The target is a Fur family transcriptional regulator.

Target sequence: MKLTKKRQQILNLIQSSDTPINAKFLKSKVDFDLSTIYRALEFLEKNNYIFSFDFENEKYYFKEENANFFICDSCKHIETVPEFSNEETEKEKSELKKRGFSLLSHLSIFKGKCNDCD

Starting nanobody binder, numbered sequentially along the chain: EVQLVESGGGLVQAGGSLRLFCAASGFTVSSYEVSWLRQAPGKRREWVALIYSGGFTDYADSVKDRFTISRDNAKNTVSLQMNSLKPEDTAIYFCARHPAFNPGRASSAYDYWGQGTQVTVSS

This is the structural model for those sequences.
Amino acid sequence: MKLTKKRQQILNLIQSSDTPINAKFLKSKVDFDLSTIYRALEFLEKNNYIFSFDFENEKYYFKEENANFFICDSCKHIETVPEFSNEETEKEKSELKKRGFSLLSHLSIFKGKCNDCD
Amino acid sequence: EVQLVESGGGLVQAGGSLRLFCAASGFTVSSYEVSWLRQAPGKRREWVALIYSGGFTDYADSVKDRFTISRDNAKNTVSLQMNSLKPEDTAIYFCARHPAFNPGRASSAYDYWGQGTQVTVSS
């Protein structure tokens, strides 16, 4: 599906970021209004181009369907954490299947203190 | 050459106010995210406040409602207004620039730092 120019700009910014980003960051990088940004984010998320989580009444967007993040509870720094191994993923998928569930994706949020705040 | 130079530090009584300035050269402050951080004696550096290139702001919980980060694009400066100062606010204050596409807040997230300005709050 071909994206509009504005939707492609938003997607490119999220794909280029090393970390999840919020609407404040996106508004800083484009010249269209916040309502247009939210409409683009809604479209992209509905169509599985991007994913999100909520933290402290702010939504953060990222490109990976399966993701692990660390969040510093003090300074709110967000960092990408390595994904689970294939062995760990298959073990979890098998355990869920025994319980009648099919795993589609995962998101893990680890909370703690970064070195600056610890 | 990118440079950040802090000023406005000094000695102030508890309950008082100070305004810090970060003069930037070699880049336009409105094109980058810029933060203030501080380091108290014997402690690790902690994030204080952030201004996004688009003008939104974020604050550490410990300074929220007391500190205000702002920007003067004509002077190419970022400022930190500090009100209701406490002895716990005593630290060296640094301004730092975020690189493009890395809005992290830990000390490793910044590409350029100023040398710092001392703020001392006496009881």

All structures and effects described here are predicted, and none is measured.

## Variant 1: F56D

F56D replaces an aromatic residue in the binder's CDR2 with aspartate. The starting design has no reliable pose, so F56 has no assignable contacts. Applied to this parent sequence, the mutation is predicted to favor binding. D56 rests against target K24, and its negative charge probably suits the lysine better than a phenyl ring does. F56D is carried forward.

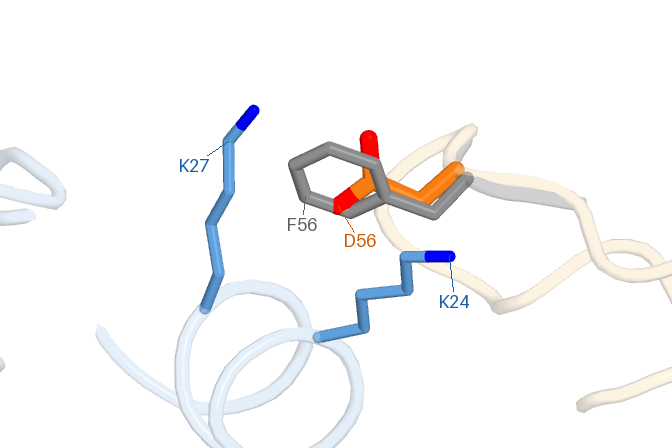
F56D with target K24 and K27, showing the old side chain in gray, the new one in orange and target residues in blue. Each close-up shows one of several predicted models, with close polar atoms joined by dashes; the description keeps to bonds found in a majority of the models.

## Variant 2: D56N

D56N converts the aspartate lying against target K24 to its neutral amide. With the parent sequence as reference, predicted affinity decreases sharply, and the binder no longer has a well-defined placement. Because asparagine is nearly the same size and shape as aspartate, the result points to charge, which both N56 and the original F56 lack. D56 is retained.

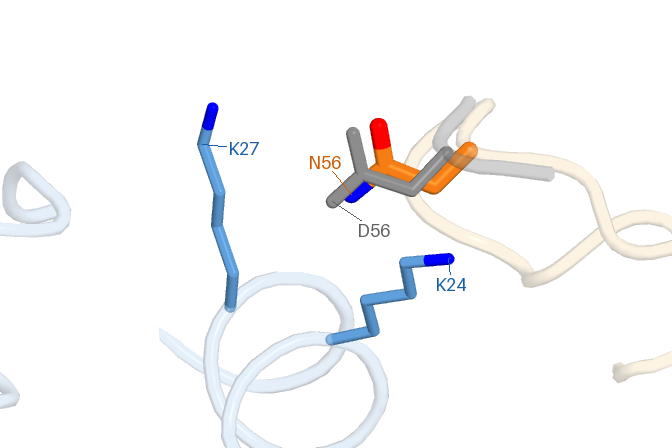
D56N beside target K24 and K27.

## Variant 3: E33Q

E33Q neutralizes a CDR1 glutamate that contacts target F25 and forms a salt bridge with target K29. In this mutant, modelled target binding is greatly diminished, and no dependable pose emerges. Glutamine keeps the length of the side chain and can still hydrogen bond, so the missing ion pair is the likely cause. E33 stays.

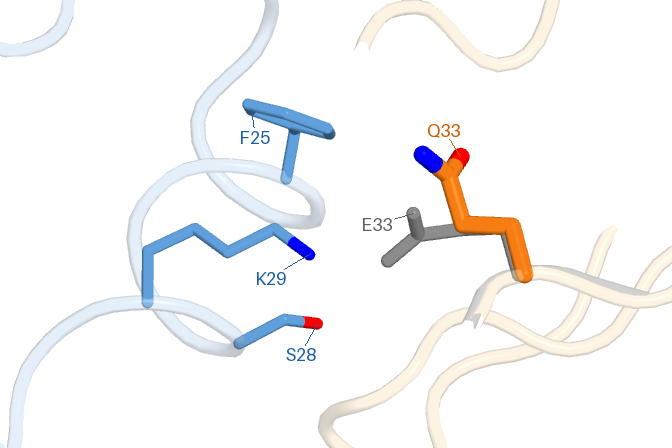
E33Q laid onto the parent pose, with target F25, S28 and K29.

## Variant 4: G54S

G54S adds a small side chain to a CDR2 glycine whose backbone hydrogen bonds to target S28. In the parent sequence, the mutation is predicted to strongly disfavor binding. The variant cannot be placed on the target with confidence. Glycine may allow a backbone conformation or a close approach that serine cannot match, and G54 is kept.

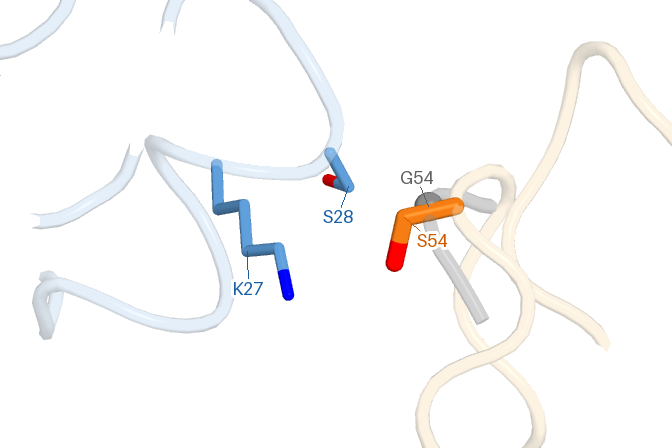
G54S near target K27 and S28.

## Variant 5: P99K

P99K changes a CDR3 proline that has no persistent contact with the target. Computed affinity increases relative to the parent sequence. K99 makes no lasting contact either, but interactions appear elsewhere: binder S53 hydrogen bonds to the backbone of target S28, binder F101 forms a backbone-to-backbone hydrogen bond with target D18, and binder P103 meets target I21. The effect seems indirect, perhaps because removing the proline lets CDR3 settle differently. P99K joins F56D in the parent sequence.

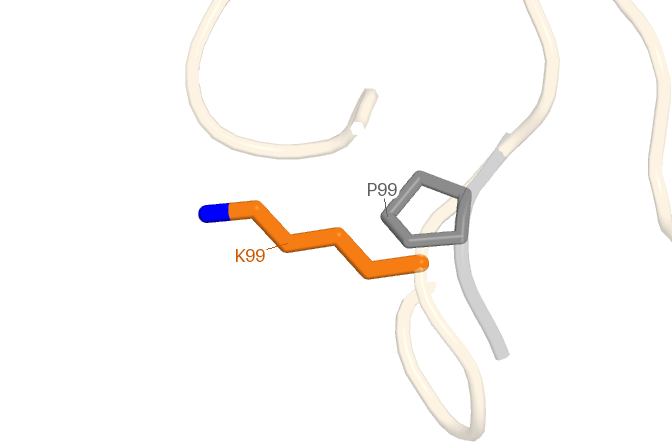
P99K, with no target residue close enough to be drawn.

## Variant 6: S53L

S53L places leucine at a CDR2 serine that hydrogen bonds to target K29 and to the backbone of target S28. The mutant's predicted binding is greatly diminished, and its position on the target becomes uncertain. Leucine has no hydroxyl to make these bonds, and its bulk probably fits poorly at a close polar contact. S53 is retained.

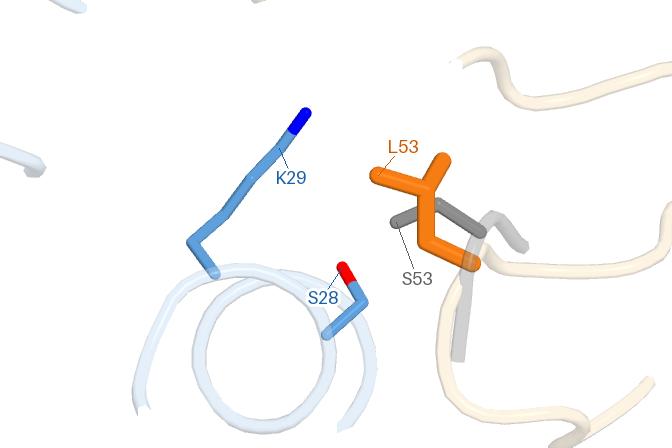
S53L with target S28 and K29.

## Variant 7: E33W

E33W substitutes tryptophan for the glutamate that lies against target F25 and pairs with target K29. Applied to the parent sequence, it strongly disfavors modelled binding and leaves no reliable pose. An indole could in principle stack with phenylalanine, but, like glutamine, it offers the lysine no countercharge. That shared deficit plausibly explains both results, and E33 stays.

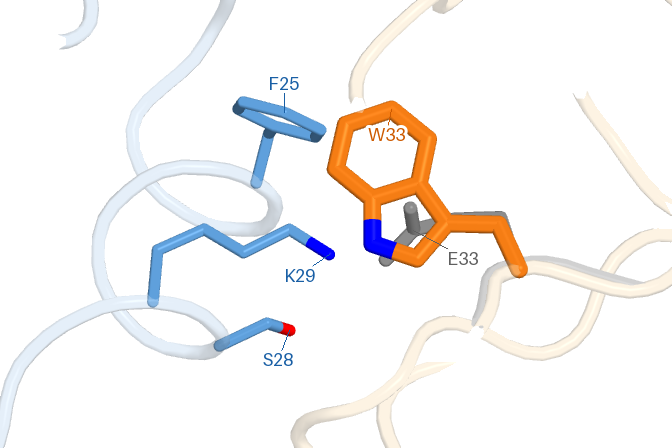
E33W superimposed on the parent pose, with target F25, S28 and K29.

## Variant 8: P103I

P103I replaces a CDR3 proline that touches target I21 and F25. Following this mutation, predicted affinity increases greatly over that of the parent sequence. I103 keeps both contacts and also reaches target N22. The hydrogen bonds from binder S53 to the target S28 backbone and from binder F101 to target D18 disappear, so neither seems essential. The larger, branched side chain probably covers this mostly hydrophobic patch more fully, and a freer backbone may also help. The parent sequence now carries F56D/P99K/P103I.

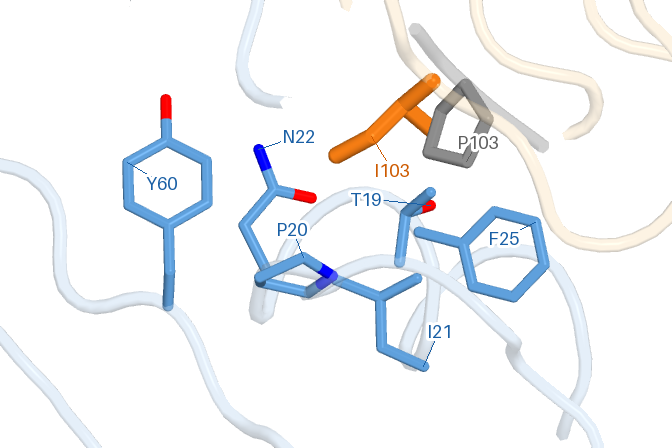
P103I among target T19, P20, I21, N22, F25 and Y60.

## Variant 9: S53R

S53R introduces arginine at the serine that still hydrogen bonds to target K29. Computed target binding is greatly diminished in this mutant. R53 lies against target S28 and K29, bringing its positive charge close to that of the lysine. The salt bridge from binder E33 to target K29 and the backbone hydrogen bond from binder G54 to target S28 are both lost. Repulsion likely contributes, although the result with uncharged leucine suggests that size matters too. S53 is kept.

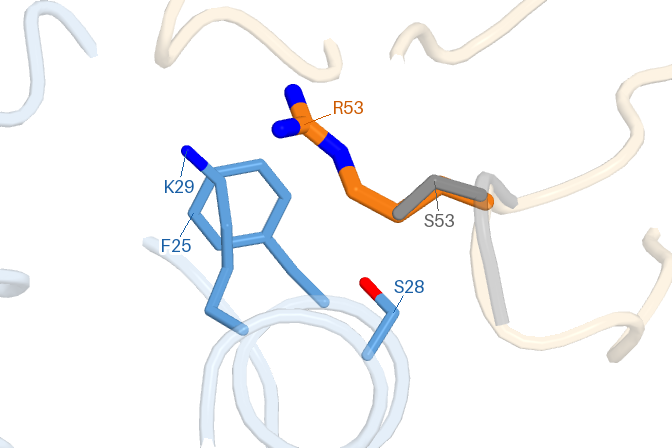
S53R beside target F25, S28 and K29.

## Variant 10: F101W

F101W enlarges a CDR3 aromatic residue that sits against target L13, S16, S17 and F25. In the parent sequence, the change is predicted to disfavor binding. W101 gains a backbone-to-backbone hydrogen bond with target D18 and keeps the earlier contacts except that with S16, while binder I103 loses touch with target N22. The larger ring may shift the loop enough to loosen its packing. F101 is retained.

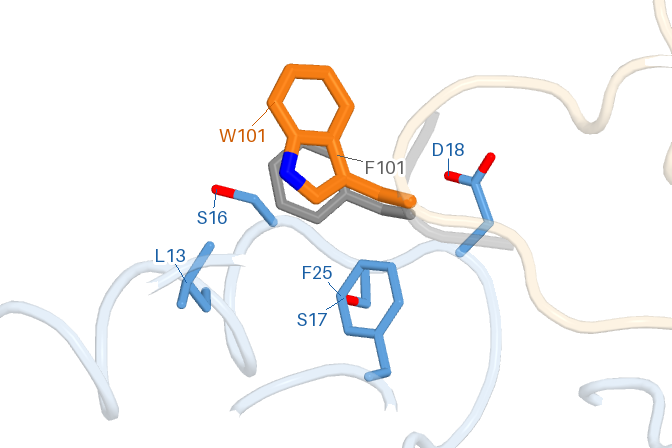
F101W with target L13, S16, S17, D18 and F25.

## Variant 11: E33W

E33W is now made in the background containing I103, where E33 still contacts target F25 and forms its salt bridge with target K29. With this parent sequence as reference, modelled affinity decreases steeply, and the variant has no well-defined pose. The altered CDR3 packing apparently cannot compensate for losing the charge pair, and E33 remains.

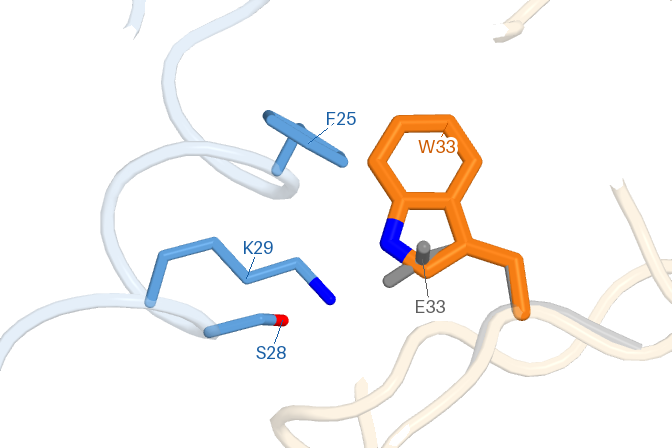
E33W laid onto the pose of the I103-containing parent, with target F25, S28 and K29.

## Variant 12: D58Q

D58Q exchanges a CDR2 aspartate, salt-bridged to target K24, for a longer neutral residue. The mutant's predicted binding is diminished. Binder Q58 hydrogen bonds to target E58 instead. Elsewhere, binder F101 regains its backbone bond with target D18, and binder I103 loses contact with target N22. The new hydrogen bonds seem to be worth less than the lost ion pair and packing, and binder D58 is kept.

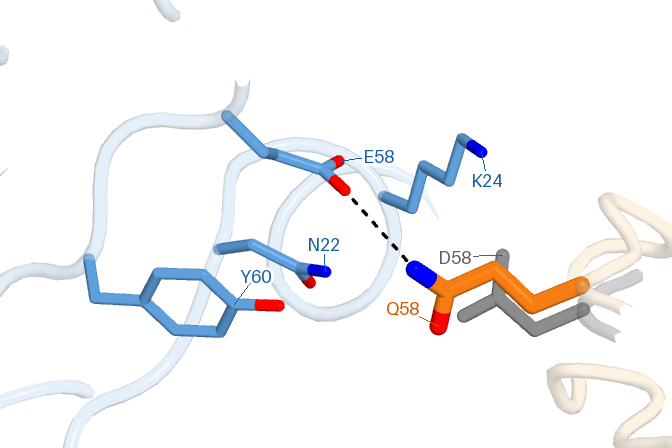
D58Q near target N22, K24, E58 and Y60.

## Variant 13: Y52M

Y52M replaces a CDR2 tyrosine that hydrogen bonds to target N22 and rests on target K24 and F25. Applied to the parent sequence, it is predicted to strongly disfavor binding. M52 still touches K24 and F25 but makes no bond to N22, and the salt bridge between binder D58 and target K24 is lost. New hydrogen bonds from binder R44 and S53 to the backbones of target D118 and S28, respectively, do not compensate. Hydrophobic contact alone appears insufficient here, and Y52 stays.

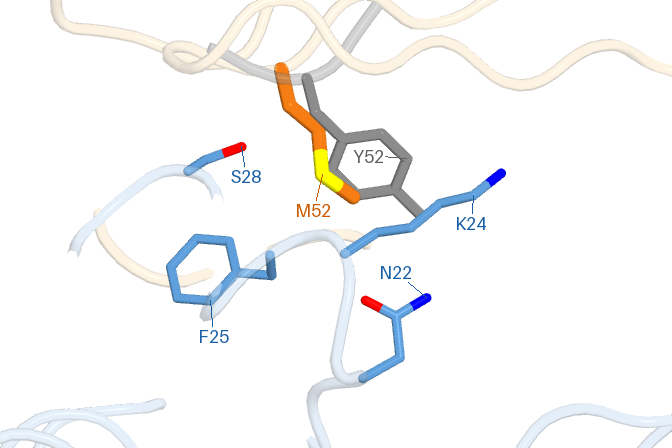
Y52M with target N22, K24, F25 and S28.

## Variant 14: Y52H

Y52H puts a smaller, polar ring in place of the same tyrosine, which engages target N22, K24 and F25. Computed affinity decreases sharply relative to the parent sequence. H52 keeps the K24 and F25 contacts without the hydrogen bond to N22. Binder D56 also loses a salt bridge with target K27, and binder I103 no longer touches target N22. Together with Y52M, this suggests that the position needs the reach of the tyrosine hydroxyl, which may also hold neighboring contacts in register. Y52 is retained.

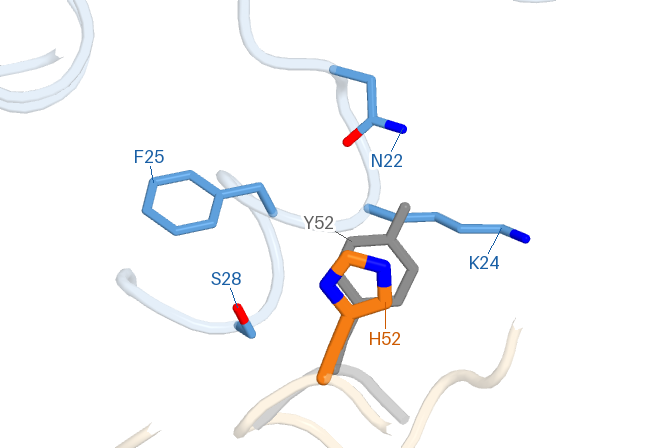
Y52H with target N22, K24, F25 and S28.

## Variant 15: S107K

S107K changes a CDR3 serine that hydrogen bonds to target D116 through both its backbone and its side chain. In this mutant, predicted binding is essentially preserved. K107 only grazes D116, so either the serine's bonds contribute little or a loose attraction between lysine and aspartate offsets their loss. The contacts do not distinguish these possibilities, and the mutation is not carried forward.

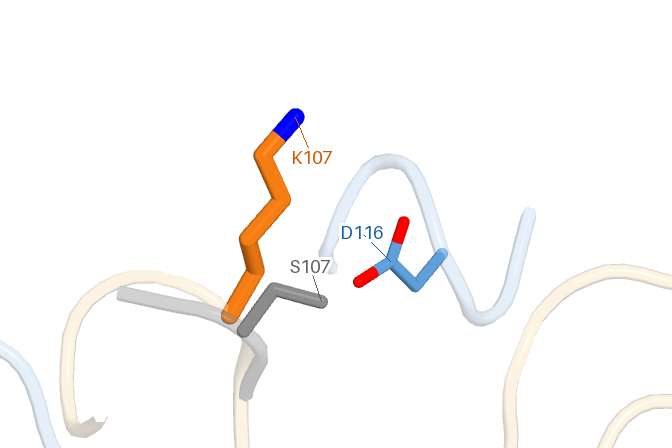
S107K beside target D116.

## Final design and target preferences

The best design overall carries F56D/P99K/P103I. It has a confidently modelled interface and is predicted to bind far better than the starting design.

Final sequence: EVQLVESGGGLVQAGGSLRLFCAASGFTVSSYEVSWLRQAPGKRREWVALIYSGGDTDYADSVKDRFTISRDNAKNTVSLQMNSLKPEDTAIYFCARHKAFNIGRASSAYDYWGQGTQVTVSS

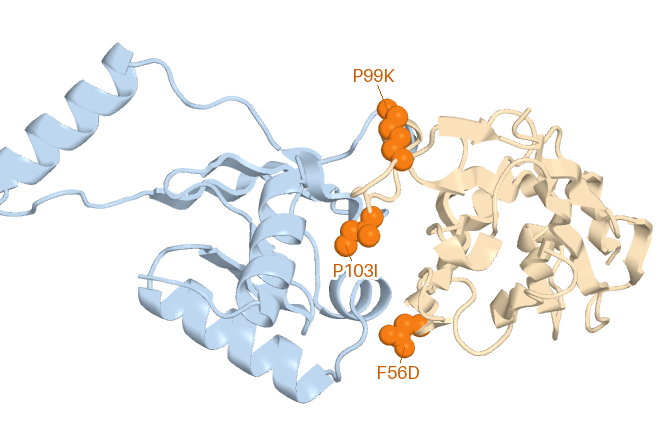
The final complex, with the target in pale blue, the binder in pale orange and side chains that differ from the start as orange spheres.

The predictions favor acidic binder residues opposite the target's lysines: E33 for K29, D56 for K27 and K24, and D58 for K24. Within the same region, they favor binder Y52, which combines packing with a hydrogen bond to target N22, and the small residues S53 and G54 beside target K29 and S28.

In CDR3, they favor well-fitted hydrophobic side chains, with F101 against target L13 and F25 and I103 against target I21 and F25. Lysine is preferred to proline at binder position 99, apparently indirectly. Binder R44, R105, A106 and S107 contact a further patch comprising target C75 to H77 and D116, although only position 107 is varied there, and it accepts serine or lysine.

The changes to avoid, by these predictions, are neutralizing the binder's interface acids, even with similar amides, enlarging positions 53, 54 or 101, placing a positive charge beside target K29, and giving up the tyrosine at position 52.